Side-chain replacements in a nanobody directed at a UPF0102 protein

The target was UPF0102 protein UZ05_CHB002000776, from the Bacteroidota/Chlorobiota group: MNLGKRGEEIARKYFEELGFELAAENYRFERAETDLIVKDDSKKLIVFVEVKTRRNKKYGEPEESISEKKVQQLIKSAQGFVMMNPQYEDYEKRFDVASIMITGGKEELRHLENVI

The starting binder was a nanobody (VHH): EVQLVESGGGLVQPGGSLRLSCVGSGRTDSIIYMGWYRQAPGQEPEFLARITRNGYINYADSVKGRFTISRDLAKSTVYLQMDYLKPEDTAVYYCNALSSYYLERAWGQGTQVTVSS

The predicted pose of the binder on its target:
Amino acid sequence: MNLGKRGEEIARKYFEELGFELAAENYRFERAETDLIVKDDSKKLIVFVEVKTRRNKKYGEPEESISEKKVQQLIKSAQGFVMMNPQYEDYEKRFDVASIMITGGKEELRHLENVI
Amino acid sequence: EVQLVESGGGLVQPGGSLRLSCVGSGRTDSIIYMGWYRQAPGQEPEFLARITRNGYINYADSVKGRFTISRDLAKSTVYLQMDYLKPEDTAVYYCNALSSYYLERAWGQGTQVTVSS
């Protein structure tokens, strides 16, 4: 399993432990993509998650902030998702980052809410 | 629908300061973030700063340390404090917001900032 897929799996389980349900993985709309989309129907909340994964020895800690280019991509793919899934039109939308560091067999996840 | 109105622009000497304001109206309860962009003549719009509903702040590297974004949630207002202004900061400054409903972006009409001796 490559590093990116490992990170996405860790993030998915983390959100499931928080009580979210999976709505989509690796969602793509017009060349824009969101790594993970989760929902909580009881709160009428859908969360678009960017998953960042790094190894410490080569690249240091994962970058916690997201670039403006990536912000635009996340918004575009989220717009596409809501357009194709109108049942979520009145849900609150949130954009989060799951930052995962994998170092020497250890996995550390930092969850940043509302980064957009 | 969200409407945004900027104010506080003007002429200032190099090294000076200005404080911009942006007042939101309409369906302001749907706002996910508010932020600032600027556009100089012949240039693409440049992101400057953003503050989210829960208070996370992002700055462009070009203004970090000189510009400060803040807000007054009760007034649906965001501010941009601009210090140590340089001639290169001359531009029209735009407030923007992202609405939760339809994920629509709203833009103000802009306020001119001119840094010149």
């Amino acid at each position: 399993m490559n590093l990116g897929k490992r990170g996405e799996e860790i993030a998915r389980k983390y959100f499931e432990e928080l009580g979210f349900e999976l709505a989509a993985e690796n969602y793509r709309f017009e060349r824009a993509e969101t790594d993970l989309i989760v929902k909580d129907d009881s709160k009428k909340l859908i969360v678009f998650v960017e998953v960042k994964t790094r190894r410490n020895k080569k690249y240091g800690e994962p970058e916690e902030s997201i670039s403006e280019k990536k912000v635009q991509q996340l918004i575009k793919s989220a717009q596409g998702f809501v357009m194709m899934n109108p049942q979520y039109e009145d849900y609150e939308k949130r954009f989060d980052v799951a930052s995962i560091m994998i170092t020497g067999g250890k996995e550390e996840l930092r969850h940043l809410e509302n980064v957009i | 629908e969200v409407q945004l109105v900027e104010s506080g622009g003007g002429l200032v000497q190099p090294g000076g300061s200005l404080r911009l304001s942006c007042v939101g109206s309409g369906r302001t309860d749907s706002i996910i973030y508010m932020g600032w962009y600027r556009q100089a003549p012949g240039q693409e719009p440049e992101f400057l700063a953003r503050i989210t509903r829960n208070g996370y702040i992002n700055y462009a590297d070009s203004v970090k340390g000189r510009f400060t974004i803040s807000r007054d949630l009760a007034k649906s207002t965001v501010y941009l404090q601009m210090d140590y202004l340089k001639p290169e900061d001359t531009a029209v400054y735009y407030c923007n917001a992202l609405s939760s409903y339809y994920l629509e972006r709203a833009w103000g009409q802009g306020t001119q900032v001119t840094v010149s001796s």

The site comprised a helical stretch of the target from Glu68 to Val82, a largely charged segment from Glu89 to Phe95, and the chain end from Glu113 to Ile116, together with Phe48. Residues are numbered sequentially along each chain, not by an antibody scheme. All structures and changes in binding described here were predicted by computation, and none was measured. Each design was made from, and compared with, the best one so far, called the incumbent.

The first design combined R50I and R53N in CDR2, and the predicted outcome was a decline in binding. Binder Arg50 had formed a salt bridge with target Glu68 and rested against Val71, while binder Arg53 had paired with target Glu92. The variant could not be placed reliably on the target. Removing positive charge opposite acidic residues was a plausible cause, but the two replacements could not be judged separately.

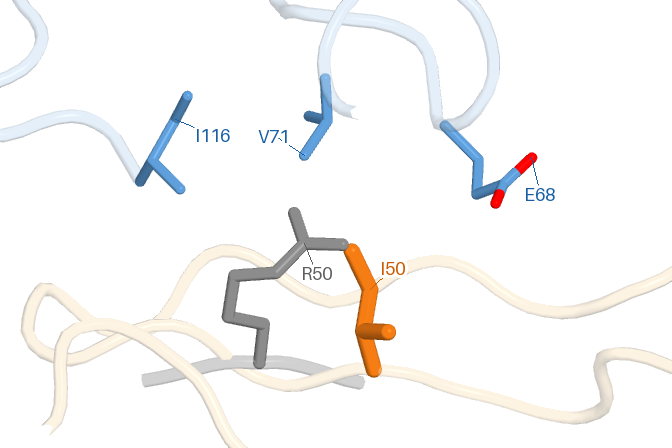
R50I is shown near target Glu68, Val71 and Ile116, with the old side chain in gray, the new one in orange and the target residues in blue. These views use one predicted model apiece and draw its polar contacts as dashes; the text goes by what most predictions agree on, which may be fewer bonds.

Benchmarked against the incumbent, still the starting nanobody, the R50I and T52G variant ranked lower for predicted binding. It again removed the partner of target Glu68, along with binder Thr52, which had hydrogen-bonded to the backbone of target Asn114 and lain against Ile116. No dependable binding geometry emerged. The shared R50I pointed toward the arginine, although glycine could also have made CDR2 too flexible.

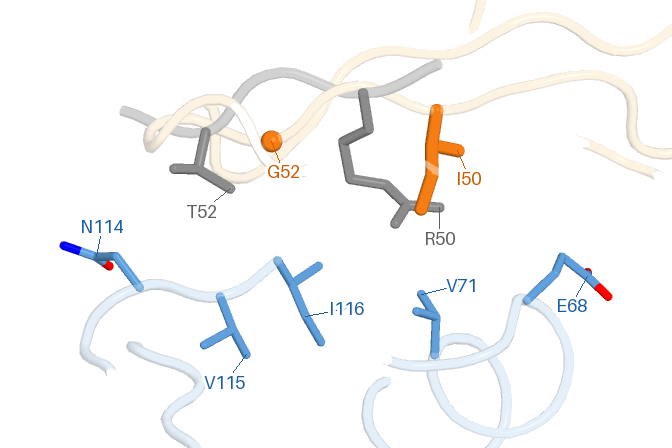
R50I and T52G are shown with target Glu68, Val71, Asn114, Val115 and Ile116.

With L103Y and R105T present in CDR3, the binder's hold on the target was predicted to loosen. Binder Leu103 had sat among target Ala78, Gln79, Lys93 and Phe95, its backbone hydrogen-bonded to Gln79, and binder Arg105 had hydrogen-bonded to target Gln72. The new contacts were too uncertain to read. Tyrosine may have been too bulky for the leucine's niche, but R105T could have contributed, and neither was kept.

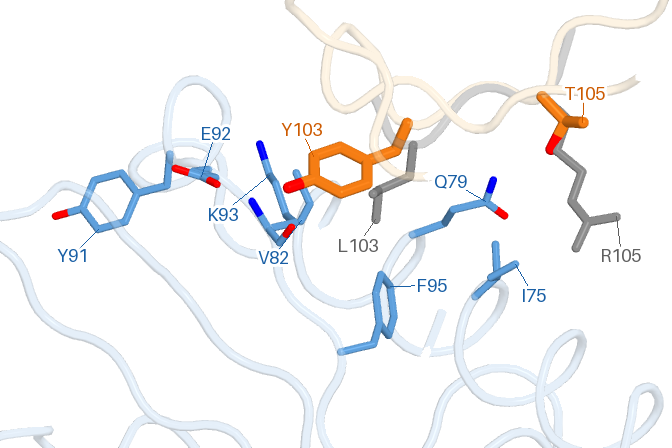
L103Y and R105T are shown with the variant laid onto the earlier design's pose, near target Ile75, Gln79, Val82, Lys93 and Phe95.

Following Y56R in CDR2, the complex showed greatly improved binding in the prediction, and this design became the incumbent. The binder's tyrosine had lain against target Asn114 and Val115, whereas arginine retained only Val115. Elsewhere, binder Arg105 gained packing against target Ile75, and binder Thr52 lost its hydrogen bond to the target's Asn114 backbone. These contacts did not explain so large a gain. Added positive charge may have suited the acidic site, although no new salt bridge appeared.

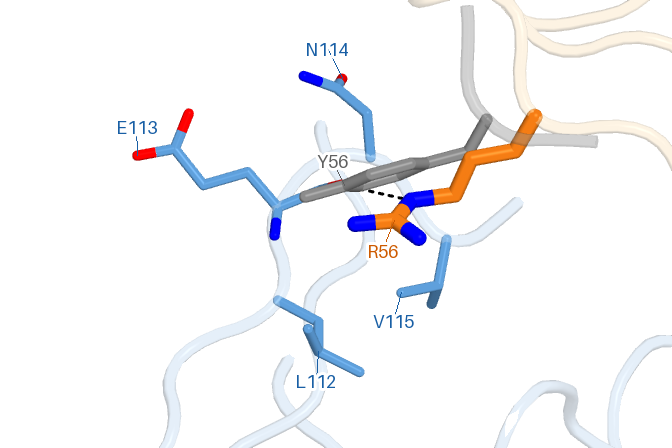
Y56R is shown beside target Leu112, Glu113, Asn114 and Val115.

Given Y101T in CDR3, binding was expected to be essentially unaltered. The binder's tyrosine had leaned on target Asp90, while threonine instead made a hydrogen bond through its own backbone to target Lys93. The aromatic ring therefore seemed dispensable, but the incumbent stayed.

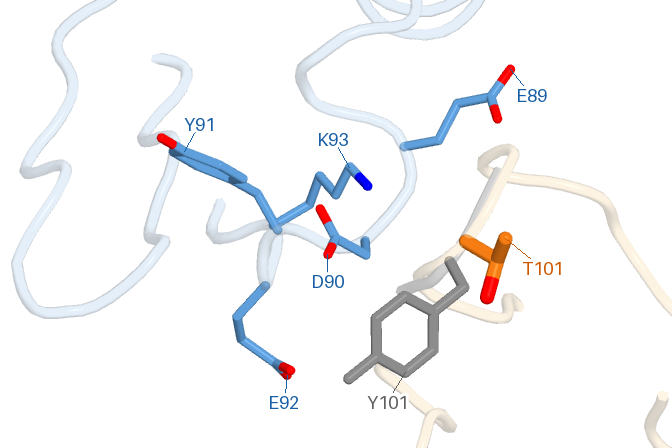
Y101T is shown with the target segment from Glu89 to Lys93.

The binder next received T52N in CDR2 and Y102D in CDR3, and the computed outcome was an improvement. Binder Asn52 kept the contact with target Ile116 and hydrogen-bonded to the backbone of Asn114 and Ile116, a role well suited to an amide. Binder Tyr102 had packed against and hydrogen-bonded to target Glu89, whereas aspartate only grazed target Gln79, and binder Tyr101 took up contact with Glu89. The new bonds to the backbone offered a likely explanation, though neither replacement was tested alone. Both were carried forward.

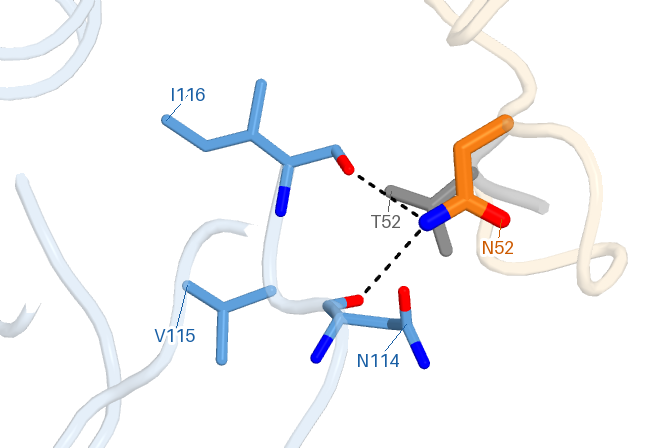
T52N is shown against target Asn114, Val115 and Ile116.

Compared with this new incumbent, the N54D variant in CDR2 ranked about equally for predicted binding. Aspartate preserved the packing of binder Asn54 against target Asn114 and added a hydrogen bond to it. The cost of bringing negative charge to an acidic surface may have offset that bond, and Asn54 was retained.

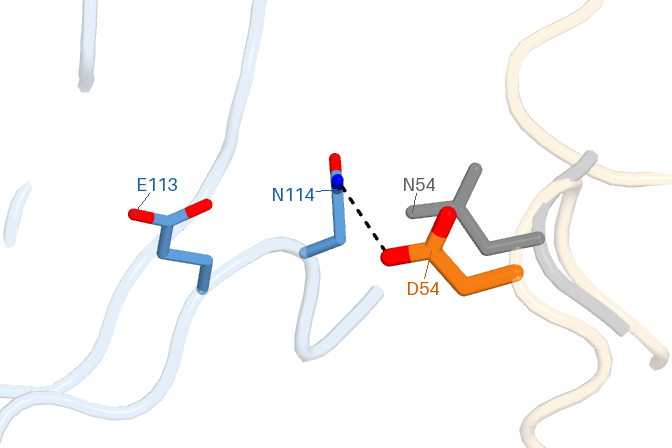
N54D is shown next to target Glu113 and Asn114.

With I32L in CDR1 and R105F in CDR3, the binder's hold was predicted to tighten, and both entered the incumbent. Binder Ile32 had only brushed target Lys93, Phe95 and Ile116, while leucine, which branches farther from the backbone, settled against Phe95. Binder Phe105 gave up the arginine's hydrogen bond to target Gln72 but stayed on Ile75. Binder Ser100 exchanged its earlier hydrogen bonds with target Lys93 for one between the backbones, binder Arg53 lost its bond to that lysine's backbone, and binder Tyr101 gained contact with target Tyr91 and Glu92. Better nonpolar fit was a reasonable reading of the pair's joint effect.

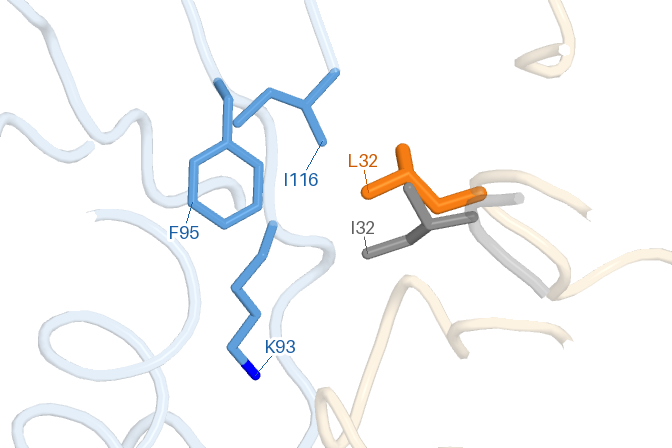
I32L is shown with target Lys93, Phe95 and Ile116.

After Y33F in CDR1 and the reversion N52T in CDR2, the modelled complex showed impaired binding. Binder Phe33 lay against target Ile75 and Ile116, as tyrosine had. Binder Thr52 still touched Ile116 but lacked the asparagine's bonds to the target backbone. New hydrogen bonds from binder Arg53 to target Asn114, and from binder Asn54 to the backbone of target Glu113 and Asn114, evidently did not compensate. This was consistent with a useful role for Asn52, although the missing tyrosine hydroxyl could also have mattered.

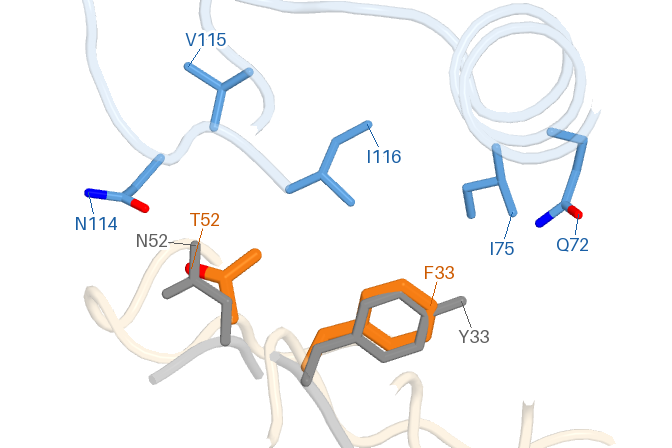
N52T and Y33F are shown with target Gln72, Ile75, Asn114, Val115 and Ile116.

Given Y33F together with Y101L, binding was expected to diminish. Binder position 33 again kept its packing partners. Binder Leu101 retained contact with target Glu92 and the backbone-mediated bond to Lys93, but lost the tyrosine's contacts with Asp90 and Tyr91. Since threonine had earlier been tolerated at 101, the recurrence of Y33F raised the possibility that the Tyr33 hydroxyl helped in a way the contacts did not reveal.

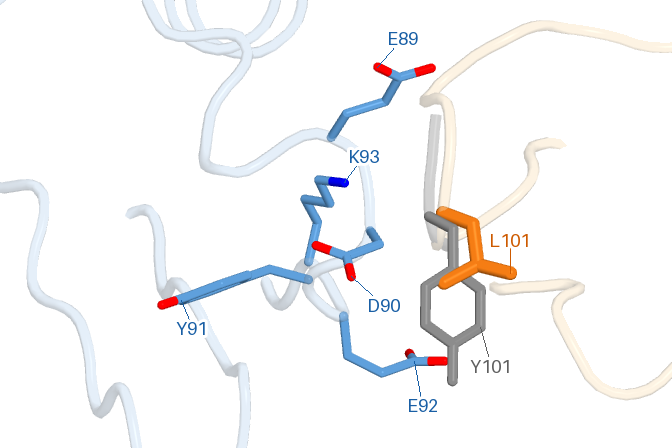
Y101L is shown alongside target Glu89, Asp90, Tyr91, Glu92 and Lys93.

A single replacement, R50M, was then made in the same incumbent, and the predicted outcome was a steep decline. Methionine lost both the salt bridge to target Glu68 and the packing against Val71, leaving only a glancing contact with Ile116. This design isolated the importance of binder Arg50. Methionine is long and flexible but uncharged, so the position appeared to need the arginine's charge and reach, in agreement with both designs containing R50I.

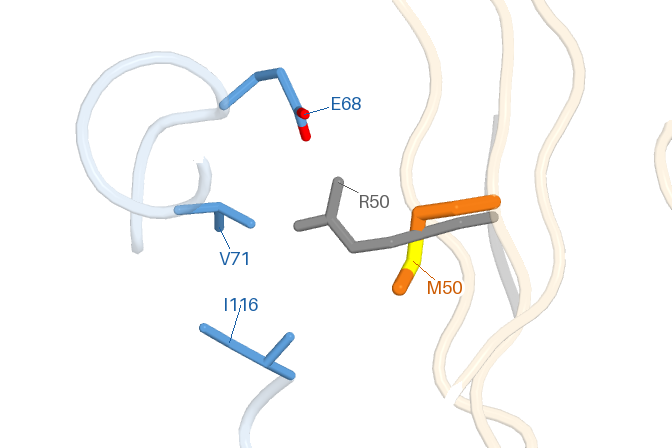
R50M is shown with target Glu68, Val71 and Ile116.

Set against the incumbent, the Y33I and R53N variant ranked far lower for computed binding. Binder Ile33 kept contact with target Ile116 but no longer reached Ile75, and binder Asn53 merely skimmed target Asn114 instead of forming a salt bridge with Glu92. The disturbance extended to CDR3, where Ser100 traded its backbone-to-backbone bond with target Lys93 for a different hydrogen bond, Tyr101 left target Glu92, and Leu103 left target Phe95. A ring at 33 may have helped to seat the wider interface, though the loss could not be assigned to either replacement.

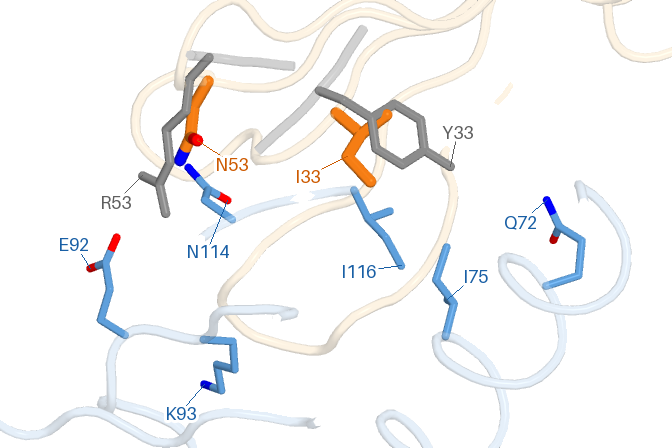
Y33I and R53N are shown with target Gln72, Ile75, Glu92, Lys93, Asn114 and Ile116.

Once L103R was present, the binder's hold was predicted to loosen sharply. No credible bound arrangement was found to replace the leucine's fit among target Ala78, Gln79, Lys93 and Phe95. As the only change, this replacement accounted for the decline, probably because a long, charged side chain was poorly accommodated where a compact, nonpolar one had been.

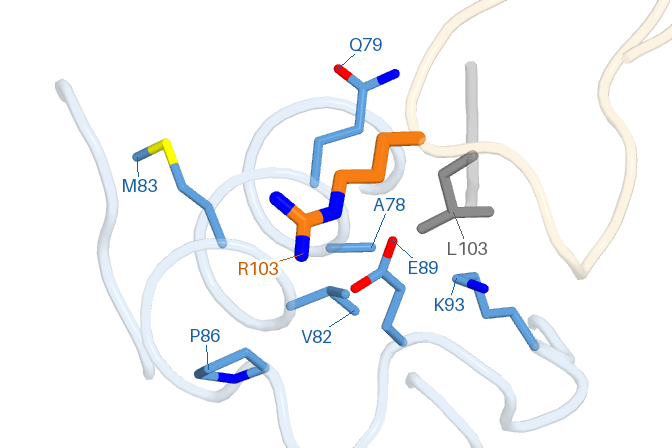
L103R is shown among target Ala78, Gln79, Val82, Met83, Glu89 and Lys93.

Following N54L and L103D, the complex showed severely impaired binding in the prediction. Binder Asn54 had rested on target Asn114 and binder Leu103 had filled its niche beside target Phe95, but the variant's position on the target remained unresolved. Burying a carboxylate is costly, and the result matched the declines with tyrosine and arginine at 103. Any separate effect of N54L was unknown.

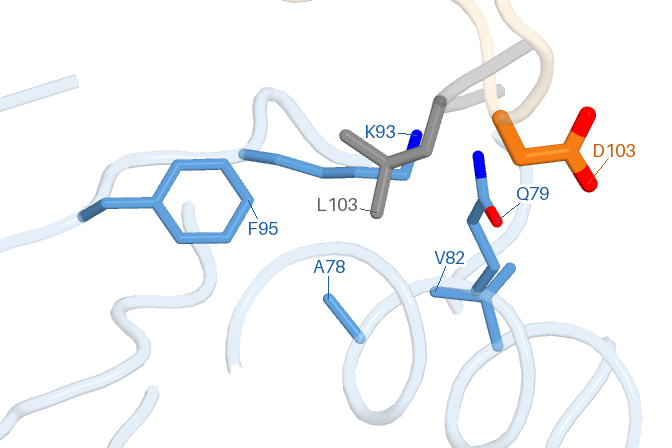
L103D is shown among target Ala78, Gln79, Val82, Lys93 and Phe95.

Given R53S and N54H, expected binding was about the same, and the incumbent was kept. Binder His54 lay against target Asn114 as asparagine had, while binder Ser53 lost the salt bridge with target Glu92 and found no lasting partner. Unless histidine compensated, this bridge mattered much less than the one made by binder Arg50. That cast more suspicion on R50I and Y33I in the earlier designs containing R53N.

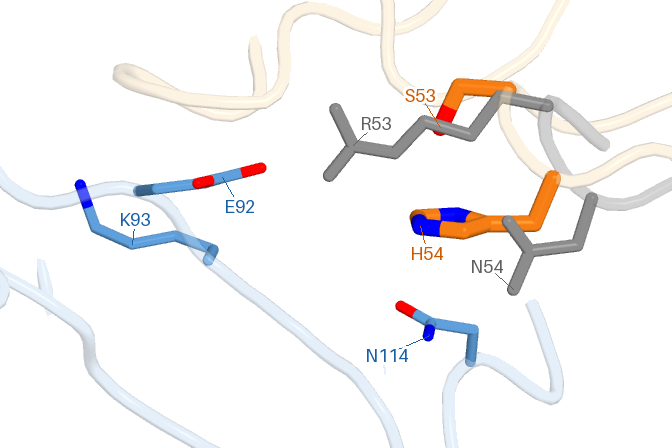
N54H and R53S are shown with target Glu92, Lys93 and Asn114.

Y101T was introduced again, now with E104V in CDR3, and the predicted outcome was an improvement that made this design the incumbent. Binder Thr101 kept the contact with target Asp90 and the backbone-mediated bond to Lys93, but gave up Tyr91 and Glu92. Binder Arg53 regained its hydrogen bond to the Lys93 backbone. Neither glutamate nor valine at binder position 104 touched the target consistently, so direct contacts explained little. Removing a negative charge may have helped, but the earlier neutral Y101T result came from a different background and did not isolate E104V.

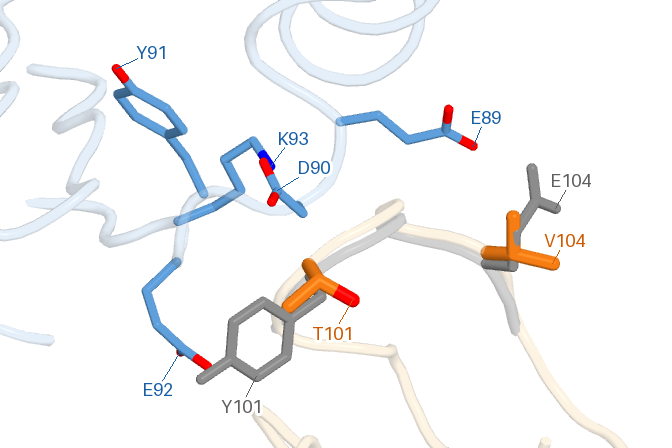
Y101T and E104V are shown with the target segment from Glu89 to Lys93.

Benchmarked against that incumbent, the S100R and D102F variant in CDR3 ranked lower for predicted binding. Binder Arg100 replaced the serine's hydrogen bond to target Glu92 with packing and a salt bridge, and kept the backbone pairing with Lys93. Binder Phe102 rested on target Glu89, as aspartate had by then. Meanwhile, binder Arg53 lost its links to both Glu92 and the Lys93 backbone, suggesting that the arginines competed for one partner. Because Arg53 had seemed replaceable, crowding or the phenylalanine could also have been responsible.

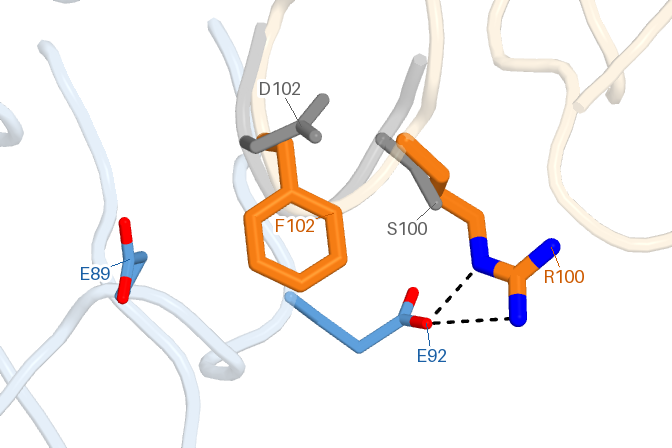
S100R and D102F are shown with target Glu89 and Glu92.

The best design overall thus carried I32L, T52N, Y56R, Y101T, Y102D, E104V and R105F. Its predicted binding was far better than that of the starting nanobody, and its interface was modelled with confidence.

Its sequence was: EVQLVESGGGLVQPGGSLRLSCVGSGRTDSILYMGWYRQAPGQEPEFLARINRNGRINYADSVKGRFTISRDLAKSTVYLQMDYLKPEDTAVYYCNALSSTDLVFAWGQGTQVTVSS

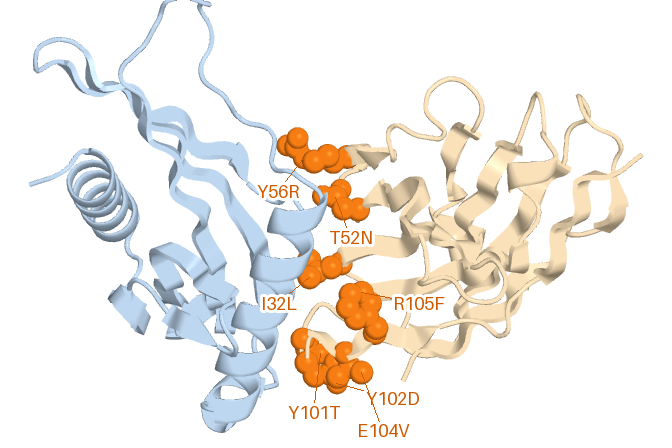
The whole final complex is shown with the target in pale blue, the binder in pale orange and the side chains that differ from the start as orange spheres.

Taken together, the predictions favored a binder anchored by Arg50, opposite target Glu68, and by a compact, nonpolar Leu103, between the target's helix and Phe95. They also strongly preferred arginine to tyrosine at binder position 56, for reasons the contacts left open. Paired replacements gave less direct support to binder Tyr33 across target Ile75 and Ile116, binder Leu32 and Phe105 against target Phe95 and Ile75 respectively, and an amide at binder position 52 bonding to the backbone of the target's chain end. Small polar residues sufficed at binder positions 100 and 101, whose backbones engaged target Lys93, while positions 53 and 54 tolerated some variation. The predictions argued against uncharged replacements at binder position 50 and charged ones at 103 and, more tentatively, against a bulky ring at 103, loss of the tyrosine at 33, or a second arginine directed at target Glu92.